User: The target is a bacterial PepSY domain-containing protein.

Target sequence: MKVNLRTGSRLALMLLAICASASARDLGQDEALHLRQKGIIAPLEHLLGPALARYPGARLLDAELEEHKDRPVRYIYEIELLTVDGVVRELELDANTGELLKDKEDD

Starting nanobody, numbered sequentially along its chain: QLQLVESGGGLVQAGGSMRLSCAASGSISGLTLGWHRQAPGKQRELVAAIDDKYTFYDDSVKGRFTISRDNTKNTVYLQMNSLKVEDTAVYYCARIDLLGLIVKAYWGQGTQVTVSS

The two are predicted to dock like this:
Amino acid sequence: MKVNLRTGSRLALMLLAICASASARDLGQDEALHLRQKGIIAPLEHLLGPALARYPGARLLDAELEEHKDRPVRYIYEIELLTVDGVVRELELDANTGELLKDKEDD
Amino acid sequence: QLQLVESGGGLVQAGGSMRLSCAASGSISGLTLGWHRQAPGKQRELVAAIDDKYTFYDDSVKGRFTISRDNTKNTVYLQMNSLKVEDTAVYYCARIDLLGLIVKAYWGQGTQVTVSS
Repeated sequence: MKVNLRTGSRLALMLLAICASASARDLGQDEALHLRQKGIIAPLEHLLGPALARYPGARLLDAELEEHKDRPVRYIYEIELLTVDGVVRELELDANTGELLKDKEDD
Repeated sequence: QLQLVESGGGLVQAGGSMRLSCAASGSISGLTLGWHRQAPGKQRELVAAIDDKYTFYDDSVKGRFTISRDNTKNTVYLQMNSLKVEDTAVYYCARIDLLGLIVKAYWGQGTQVTVSS
């Protein structure tokens, strides 16, 4: 099954004020492919197993690749899961190693 | 289907150690395997998971438990040190897969671990 990587980089002119100071952004598919080809990130499907082991039965809703220039881990997969209890979880994985950095209920 | 059989459980005093084994009926190379536990009246929860490259531990066991694997024996291990009464549970080995968009677990039969105070 597929897990989508998506871009949020088509921001309007509010980007003039926000992107100059923004610390995080979504990456597009061509940027993600470039980073994978350089070995900077791993393909998401290779990292999901251990990260998702906590949530048997959950449904993967979405996955995005983000760049966080102000954090120790620069590239992060942000993943949304619908658990069997009906709760949406937001996970963040180190996009290189698969380390689980965050797991919280999504509002 | 890959079958998983846990062994090594039993009674142990608090502060003690125990090693669980999970024997698979076939190759575990390329698979994600994990240990979960279920205490009486509680939901089954992840303890640790491993694939070929990465390991994950629940915070409640980090520093005390170690997951490992031996691909030549198709076996996954859980070394449990500094055991506490709250570690008392049935421990299940599982293979974790993403089937379509669904996280699917394939469970073993379980092995009881009882930690006495």

All structures and effects here are computed predictions, judged at the binding interface, and none is measured.

With isoleucine in place of the binder's Val103, would predicted binding suffer?

Reply: No, it is predicted to hold steady, and valine stays. Both side chains at this CDR3 position touch the target's Leu52, Tyr55 and Ala58, and the backbone hydrogen bonds to Gly57 and Ala58 persist. Isoleucine trades target Pro56 for Leu81, apparently an even exchange.

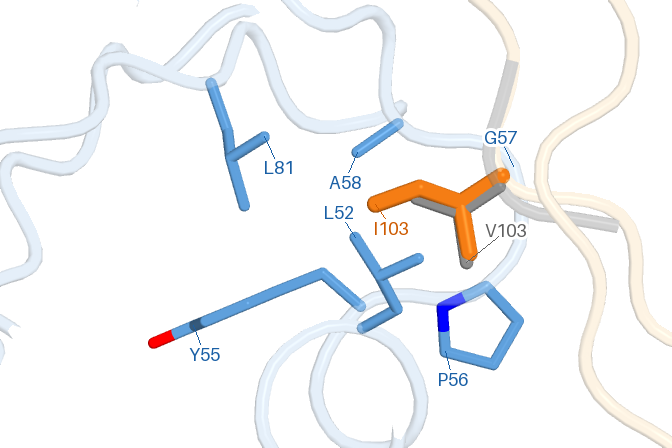
Isoleucine (orange) in place of Val103 (gray), with target residues in blue, including Leu52, Tyr55 and Leu81. Only one of the repeated predictions is pictured each time, with dashes for its possible hydrogen bonds; the description keeps to bonds found in a majority of the models.

User: With glycine in place of Leu101, does the modelled binder hold on as well?

Reply: Yes, it is predicted to hold even better, and becomes the current lead. This CDR3 residue stops resting against target Arg59 and Leu60 but keeps its backbone hydrogen bond to Leu60, while binder Leu98 reaches target Leu52. Glycine's flexibility may help the loop settle.

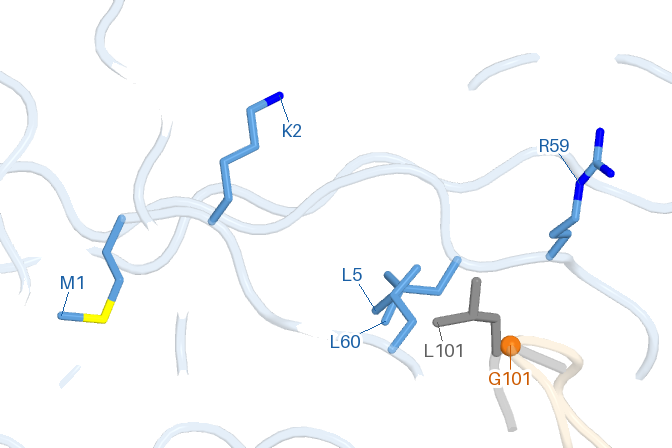
Glycine in place of Leu101, near target Arg59 and Leu60.

User: Does phenylalanine in place of Ala49 weaken or strengthen the binder's predicted grip?

Reply: It weakens the predicted grip, so alanine stays. This CDR2 residue switches from target Pro50 to Ala53. Binder Ile96 gains target Leu52, but binder Thr32 loses Pro50, and binder Leu46 loses Ala53 and Arg54. The ring probably crowds a tight spot.

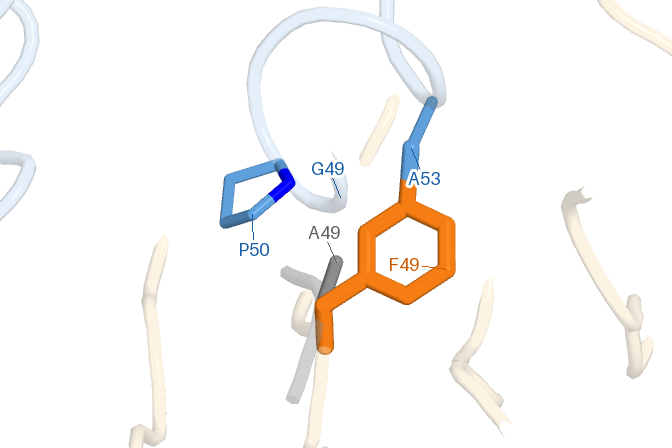
Phenylalanine in place of Ala49, near target Gly49, Pro50 and Ala53.

User: If the binder had phenylalanine in place of Leu98, would predicted binding suffer?

Reply: Yes, it is expected to suffer, and leucine stays. In CDR3, the ring keeps leucine's contacts with target Leu52 and Leu60 and adds Leu48, so the contacts do not explain the decline.

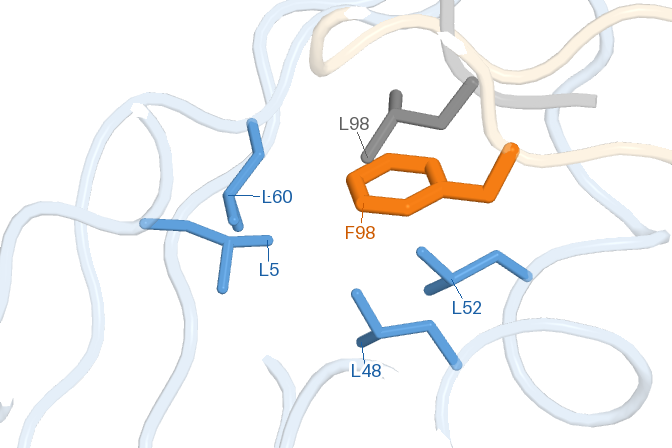
Phenylalanine in place of Leu98, near target Leu48, Leu52 and Leu60.

User: Does the modelled binder hold on as well with valine in place of Thr32?

Reply: Yes, just as well in the prediction, so threonine stays. Both similarly shaped side chains lie against target Gly49 and Pro50, suggesting that this CDR1 position does not need its hydroxyl.

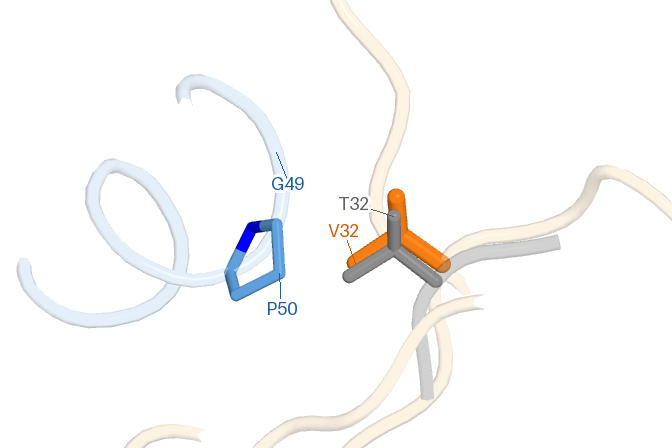
Valine in place of Thr32, near target Gly49 and Pro50.

User: Is the binder's computed grip weaker or stronger with isoleucine in place of Leu98?

Reply: Neither, the computed grip is essentially unchanged, and the current lead stands. Isoleucine keeps target Leu52 and exchanges Leu60 for Leu48, one hydrophobic partner for another.

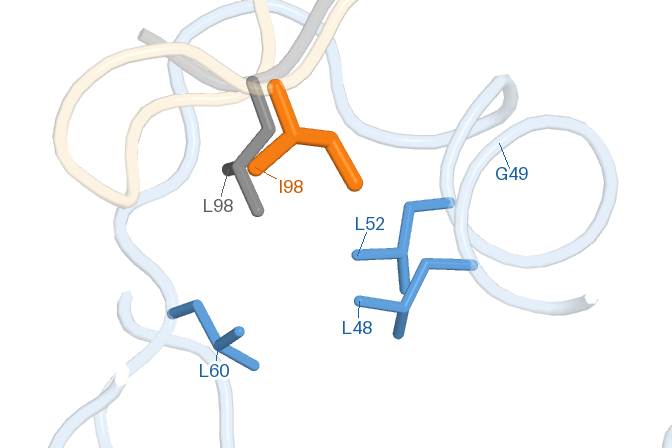
Isoleucine in place of Leu98, near target Leu48, Leu52 and Leu60.

User: Would predicted binding suffer with leucine in place of the binder's Ala49?

Reply: Yes, it is predicted to suffer badly, so alanine stays. Leucine adds target Gly49 and Ala53 to the Pro50 contact, but binder Phe56 loses target Ala51 and Leu100. As with phenylalanine, extra bulk seems to displace neighbours, though size alone cannot explain why leucine does more harm.

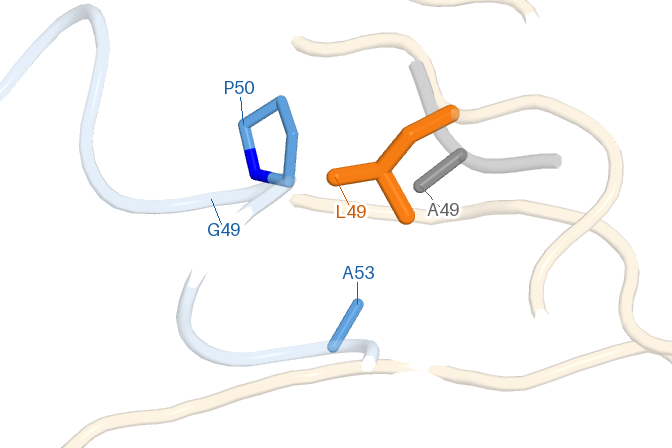
Leucine in place of Ala49, near target Gly49, Pro50 and Ala53.

User: With glutamate in place of Thr32, is the binder expected to hold on as well?

Reply: No, it is predicted to hold far less well, and the replacement is dropped. The variant cannot be placed reliably on the target, so its contacts are unknown. Threonine's partners, target Gly49 and Pro50, offer no positive charge and plausibly suit a long acidic side chain poorly.

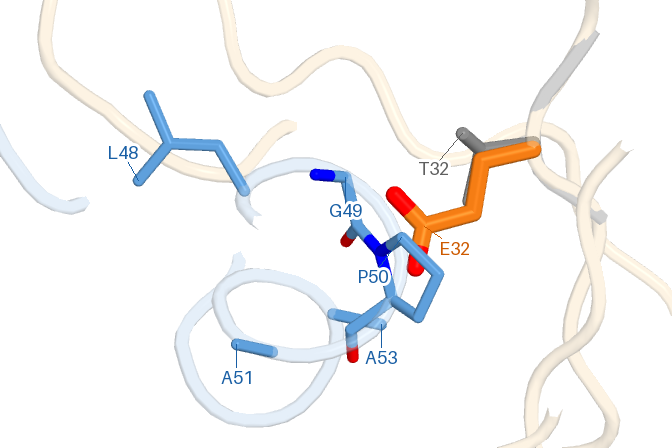
Glutamate in place of Thr32, laid onto the earlier design's pose near target Gly49 and Pro50.

User: Does proline in place of Phe56 weaken or strengthen the binder's modelled grip?

Reply: Neither, the modelled grip is about the same, and phenylalanine stays. Its ring, in CDR2, meets target Pro50, Ala51, Arg54 and Leu100, whereas proline reaches only Pro50. Binder Tyr54 also loses target Ala42, and binder Leu98 loses Leu52. The contacts do not explain why this is tolerated.

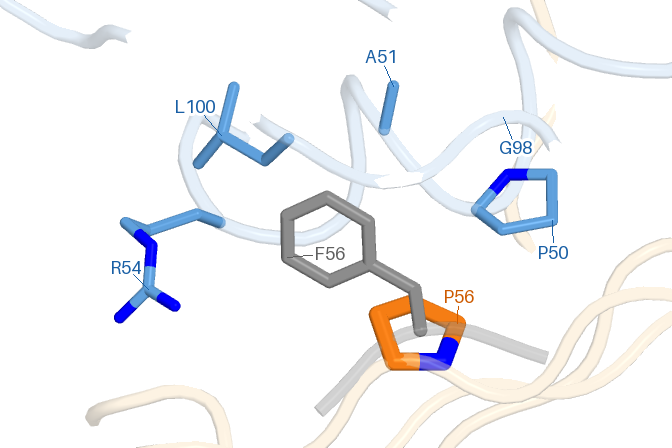
Proline in place of Phe56, near target Pro50, Ala51, Arg54 and Leu100.

User: If a step puts tyrosine in place of the binder's Asp51, does predicted binding suffer?

Reply: No, predicted binding actually improves, and this becomes the current lead. The CDR2 residue keeps target Pro50 and gains His46, although binder Leu98 loses target Leu52. An aromatic ring probably suits proline and histidine rings better than a short carboxylate does.

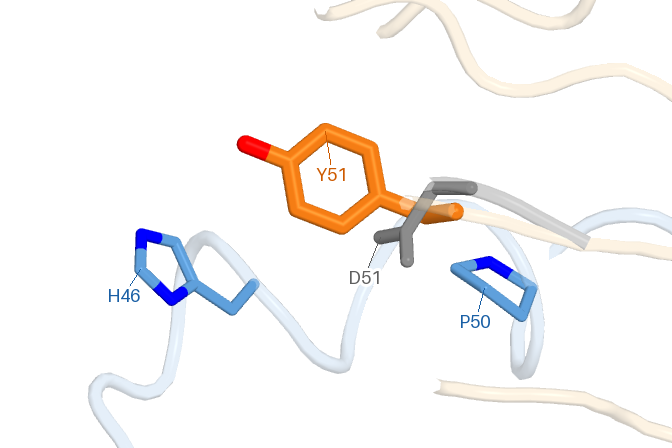
Tyrosine in place of Asp51, near target His46 and Pro50.

User: Does the modelled binder still hold on as well with asparagine in place of Thr32?

Reply: No, it is predicted to hold less well, so threonine stays. Asparagine still touches target Gly49 and Pro50 and adds a hydrogen bond to the Gly49 backbone. The compact, branched shape shared by threonine and valine may matter more than that bond.

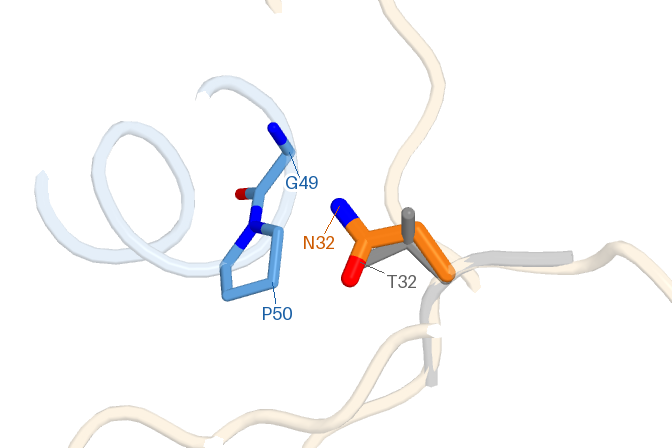
Asparagine in place of Thr32 near target Gly49 and Pro50, with the old binder laid onto the new pose.

User: Does valine in place of Tyr54 loosen or tighten the binder's predicted grip?

Reply: Neither, the predicted grip is essentially unchanged, and tyrosine stays. From CDR2, tyrosine touches target Ala42, His46, Leu47 and Thr97, while valine keeps only Leu47. Binder Leu98 gains target Leu60, which may compensate, or the ring may simply contribute little.

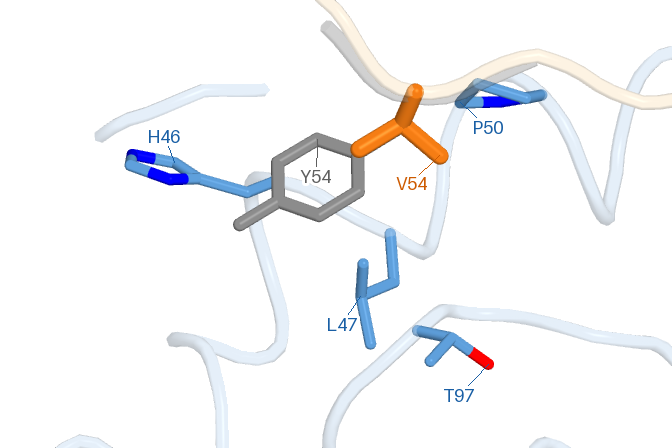
Valine in place of Tyr54 near target His46, Leu47 and Thr97, with the old binder laid onto the new pose.

User: Would computed binding suffer with serine in place of the binder's Val103?

Reply: Yes, computed binding suffers greatly, and valine stays. Serine preserves the backbone hydrogen bonds to target Gly57 and Ala58 and adds a bond to the Ala58 backbone. However, it stops packing against Tyr55, Pro56 and Ala58, leaving only Leu52. Hydrophobic filling appears to be what this site needs.

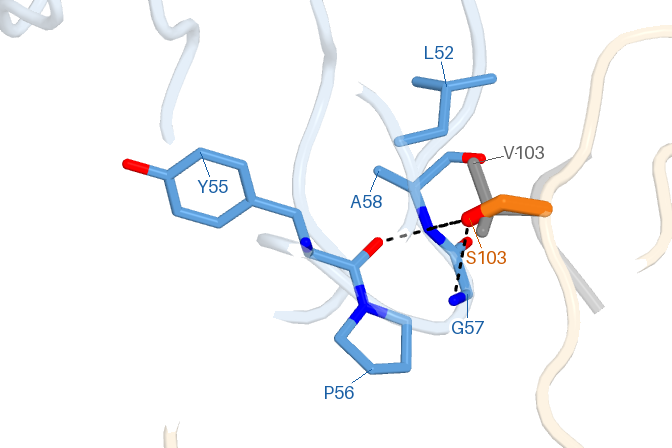
Serine in place of Val103, near target Leu52, Tyr55, Pro56 and Ala58.

User: With leucine in place of Ile50, does the modelled binder hold on as before?

Reply: Yes, equally well by prediction, so isoleucine stays. Either residue at this CDR2 position only grazes target Pro50. Binder Phe56 picks up target Leu93 and Gly98 without evident benefit.

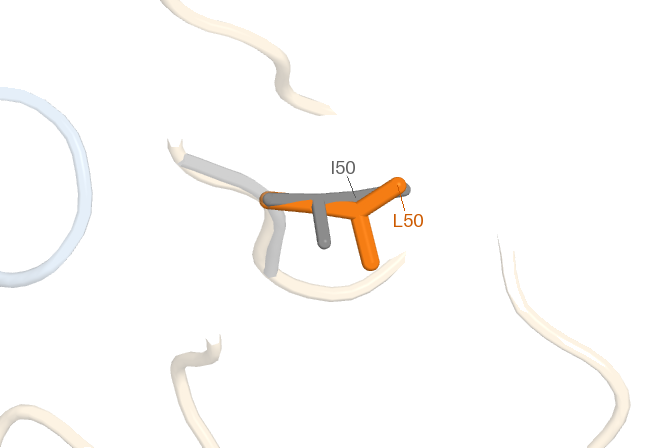
Leucine in place of Ile50, with no target residue close enough to draw.

User: Is the binder's expected grip weaker or stronger with histidine in place of Val103?

Reply: The expected grip is far weaker, and the current lead stands. No trustworthy pose emerges from which to read new contacts. A larger, polar ring probably fits poorly where valine nestles among target Leu52, Tyr55, Pro56 and Ala58.

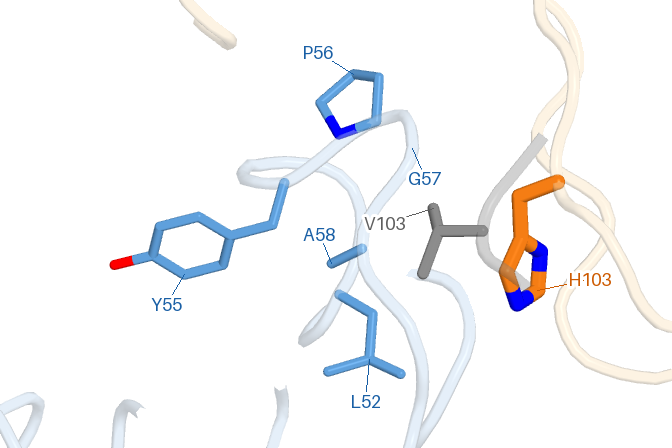
Histidine in place of Val103, laid onto the earlier design's pose near target Leu52, Tyr55 and Ala58.

User: If the binder had leucine in place of Phe56, would predicted binding suffer?

Reply: No, it is predicted to improve, making this the current lead. Leucine keeps target Pro50, Ala51 and Leu100 and adds Arg54. Binder Lys62, in the framework, gains a salt bridge with target Glu99, and binder Leu98 gains target Leu52 and Leu60. A more flexible hydrophobic side chain may let the surfaces fit together better.

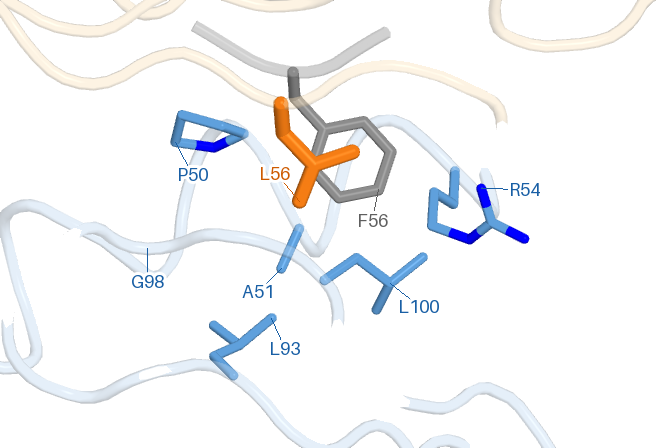
Leucine in place of Phe56, near target Pro50, Ala51, Arg54 and Leu100.

User: Does the modelled binder hold on as well with methionine in place of Leu56?

Reply: Yes, just as well in the prediction, and leucine stays. Methionine, also flexible and hydrophobic, touches the same target residues. Salt bridges from binder Asp58 to target Arg54 and binder Lys62 to target Glu99 disappear, suggesting that they are not essential.

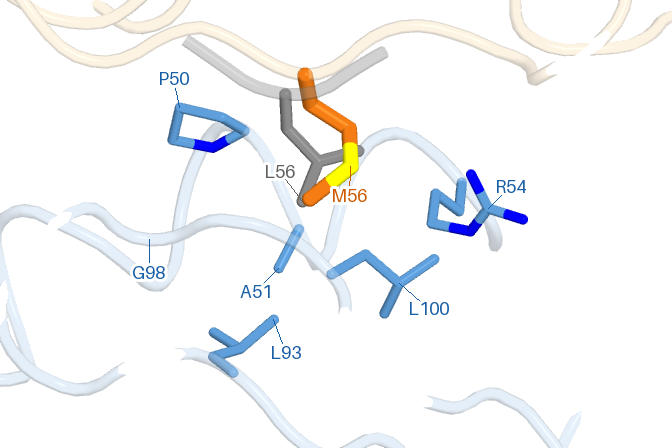
Methionine in place of Leu56, near target Pro50, Ala51, Arg54 and Leu100.

User: Does tyrosine in place of Leu98 weaken or strengthen the binder's computed grip?

Reply: Neither, the computed grip is about the same, so leucine stays. Tyrosine keeps target Leu52 and Leu60, while binder Gly101 loses its backbone hydrogen bond to Leu60. The contacts leave unclear why tyrosine is tolerated when phenylalanine, on an earlier lead, is not.

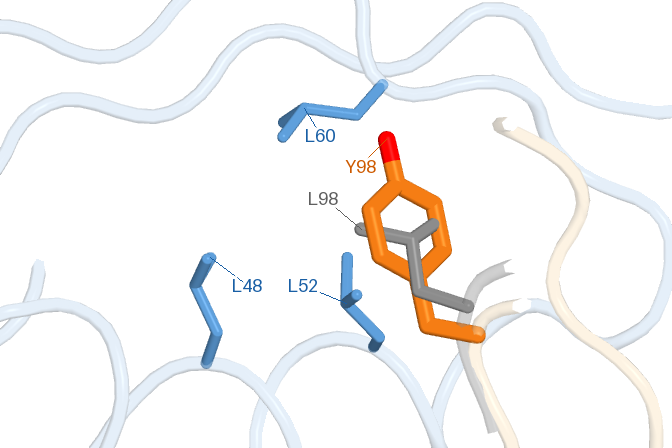
Tyrosine in place of Leu98, near target Leu48, Leu52 and Leu60.

User: Which design is best overall?

Reply: The best carries glycine in place of Leu101, tyrosine in place of Asp51 and leucine in place of Phe56. It is predicted to bind far better than the start, with a confidently modelled interface.

Final sequence: QLQLVESGGGLVQAGGSMRLSCAASGSISGLTLGWHRQAPGKQRELVAAIYDKYTLYDDSVKGRFTISRDNTKNTVYLQMNSLKVEDTAVYYCARIDLLGGIVKAYWGQGTQVTVSS

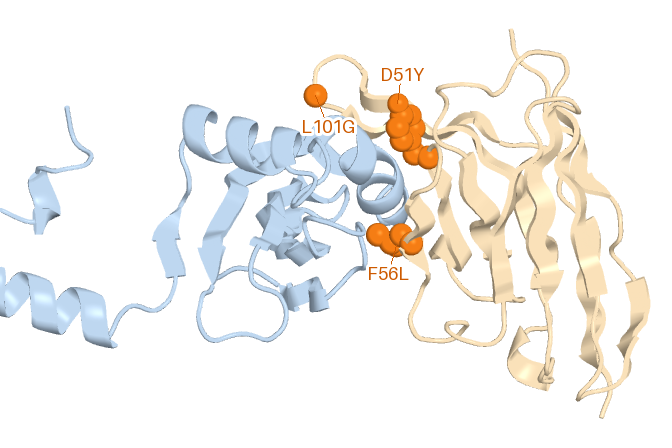
The whole final complex, with the target pale blue, the binder pale orange and side chains that differ from the start as orange spheres.

User: What does this target want from a binder?

Reply: The predictions favor close, largely hydrophobic packing along the target helix from His46 to Arg54, plus backbone hydrogen bonds from CDR3 to target Gly57, Ala58 and Leu60.

On the binder, they favor valine or isoleucine at 103, a small alanine at 49, and threonine or valine at 32. They also favor tyrosine at 51 against target His46 and Pro50, leucine or methionine at 56 between the helix and target Leu100, and glycine at 101, where the backbone makes the contact. Binder positions 50 and 54 tolerate the replacements tried, and 98 accepts leucine, isoleucine or tyrosine.

They argue against serine or histidine at 103, bulk at 49, glutamate or asparagine at 32, and phenylalanine at 98. An added contact or hydrogen bond does not by itself improve predicted binding, and fit appears to matter more.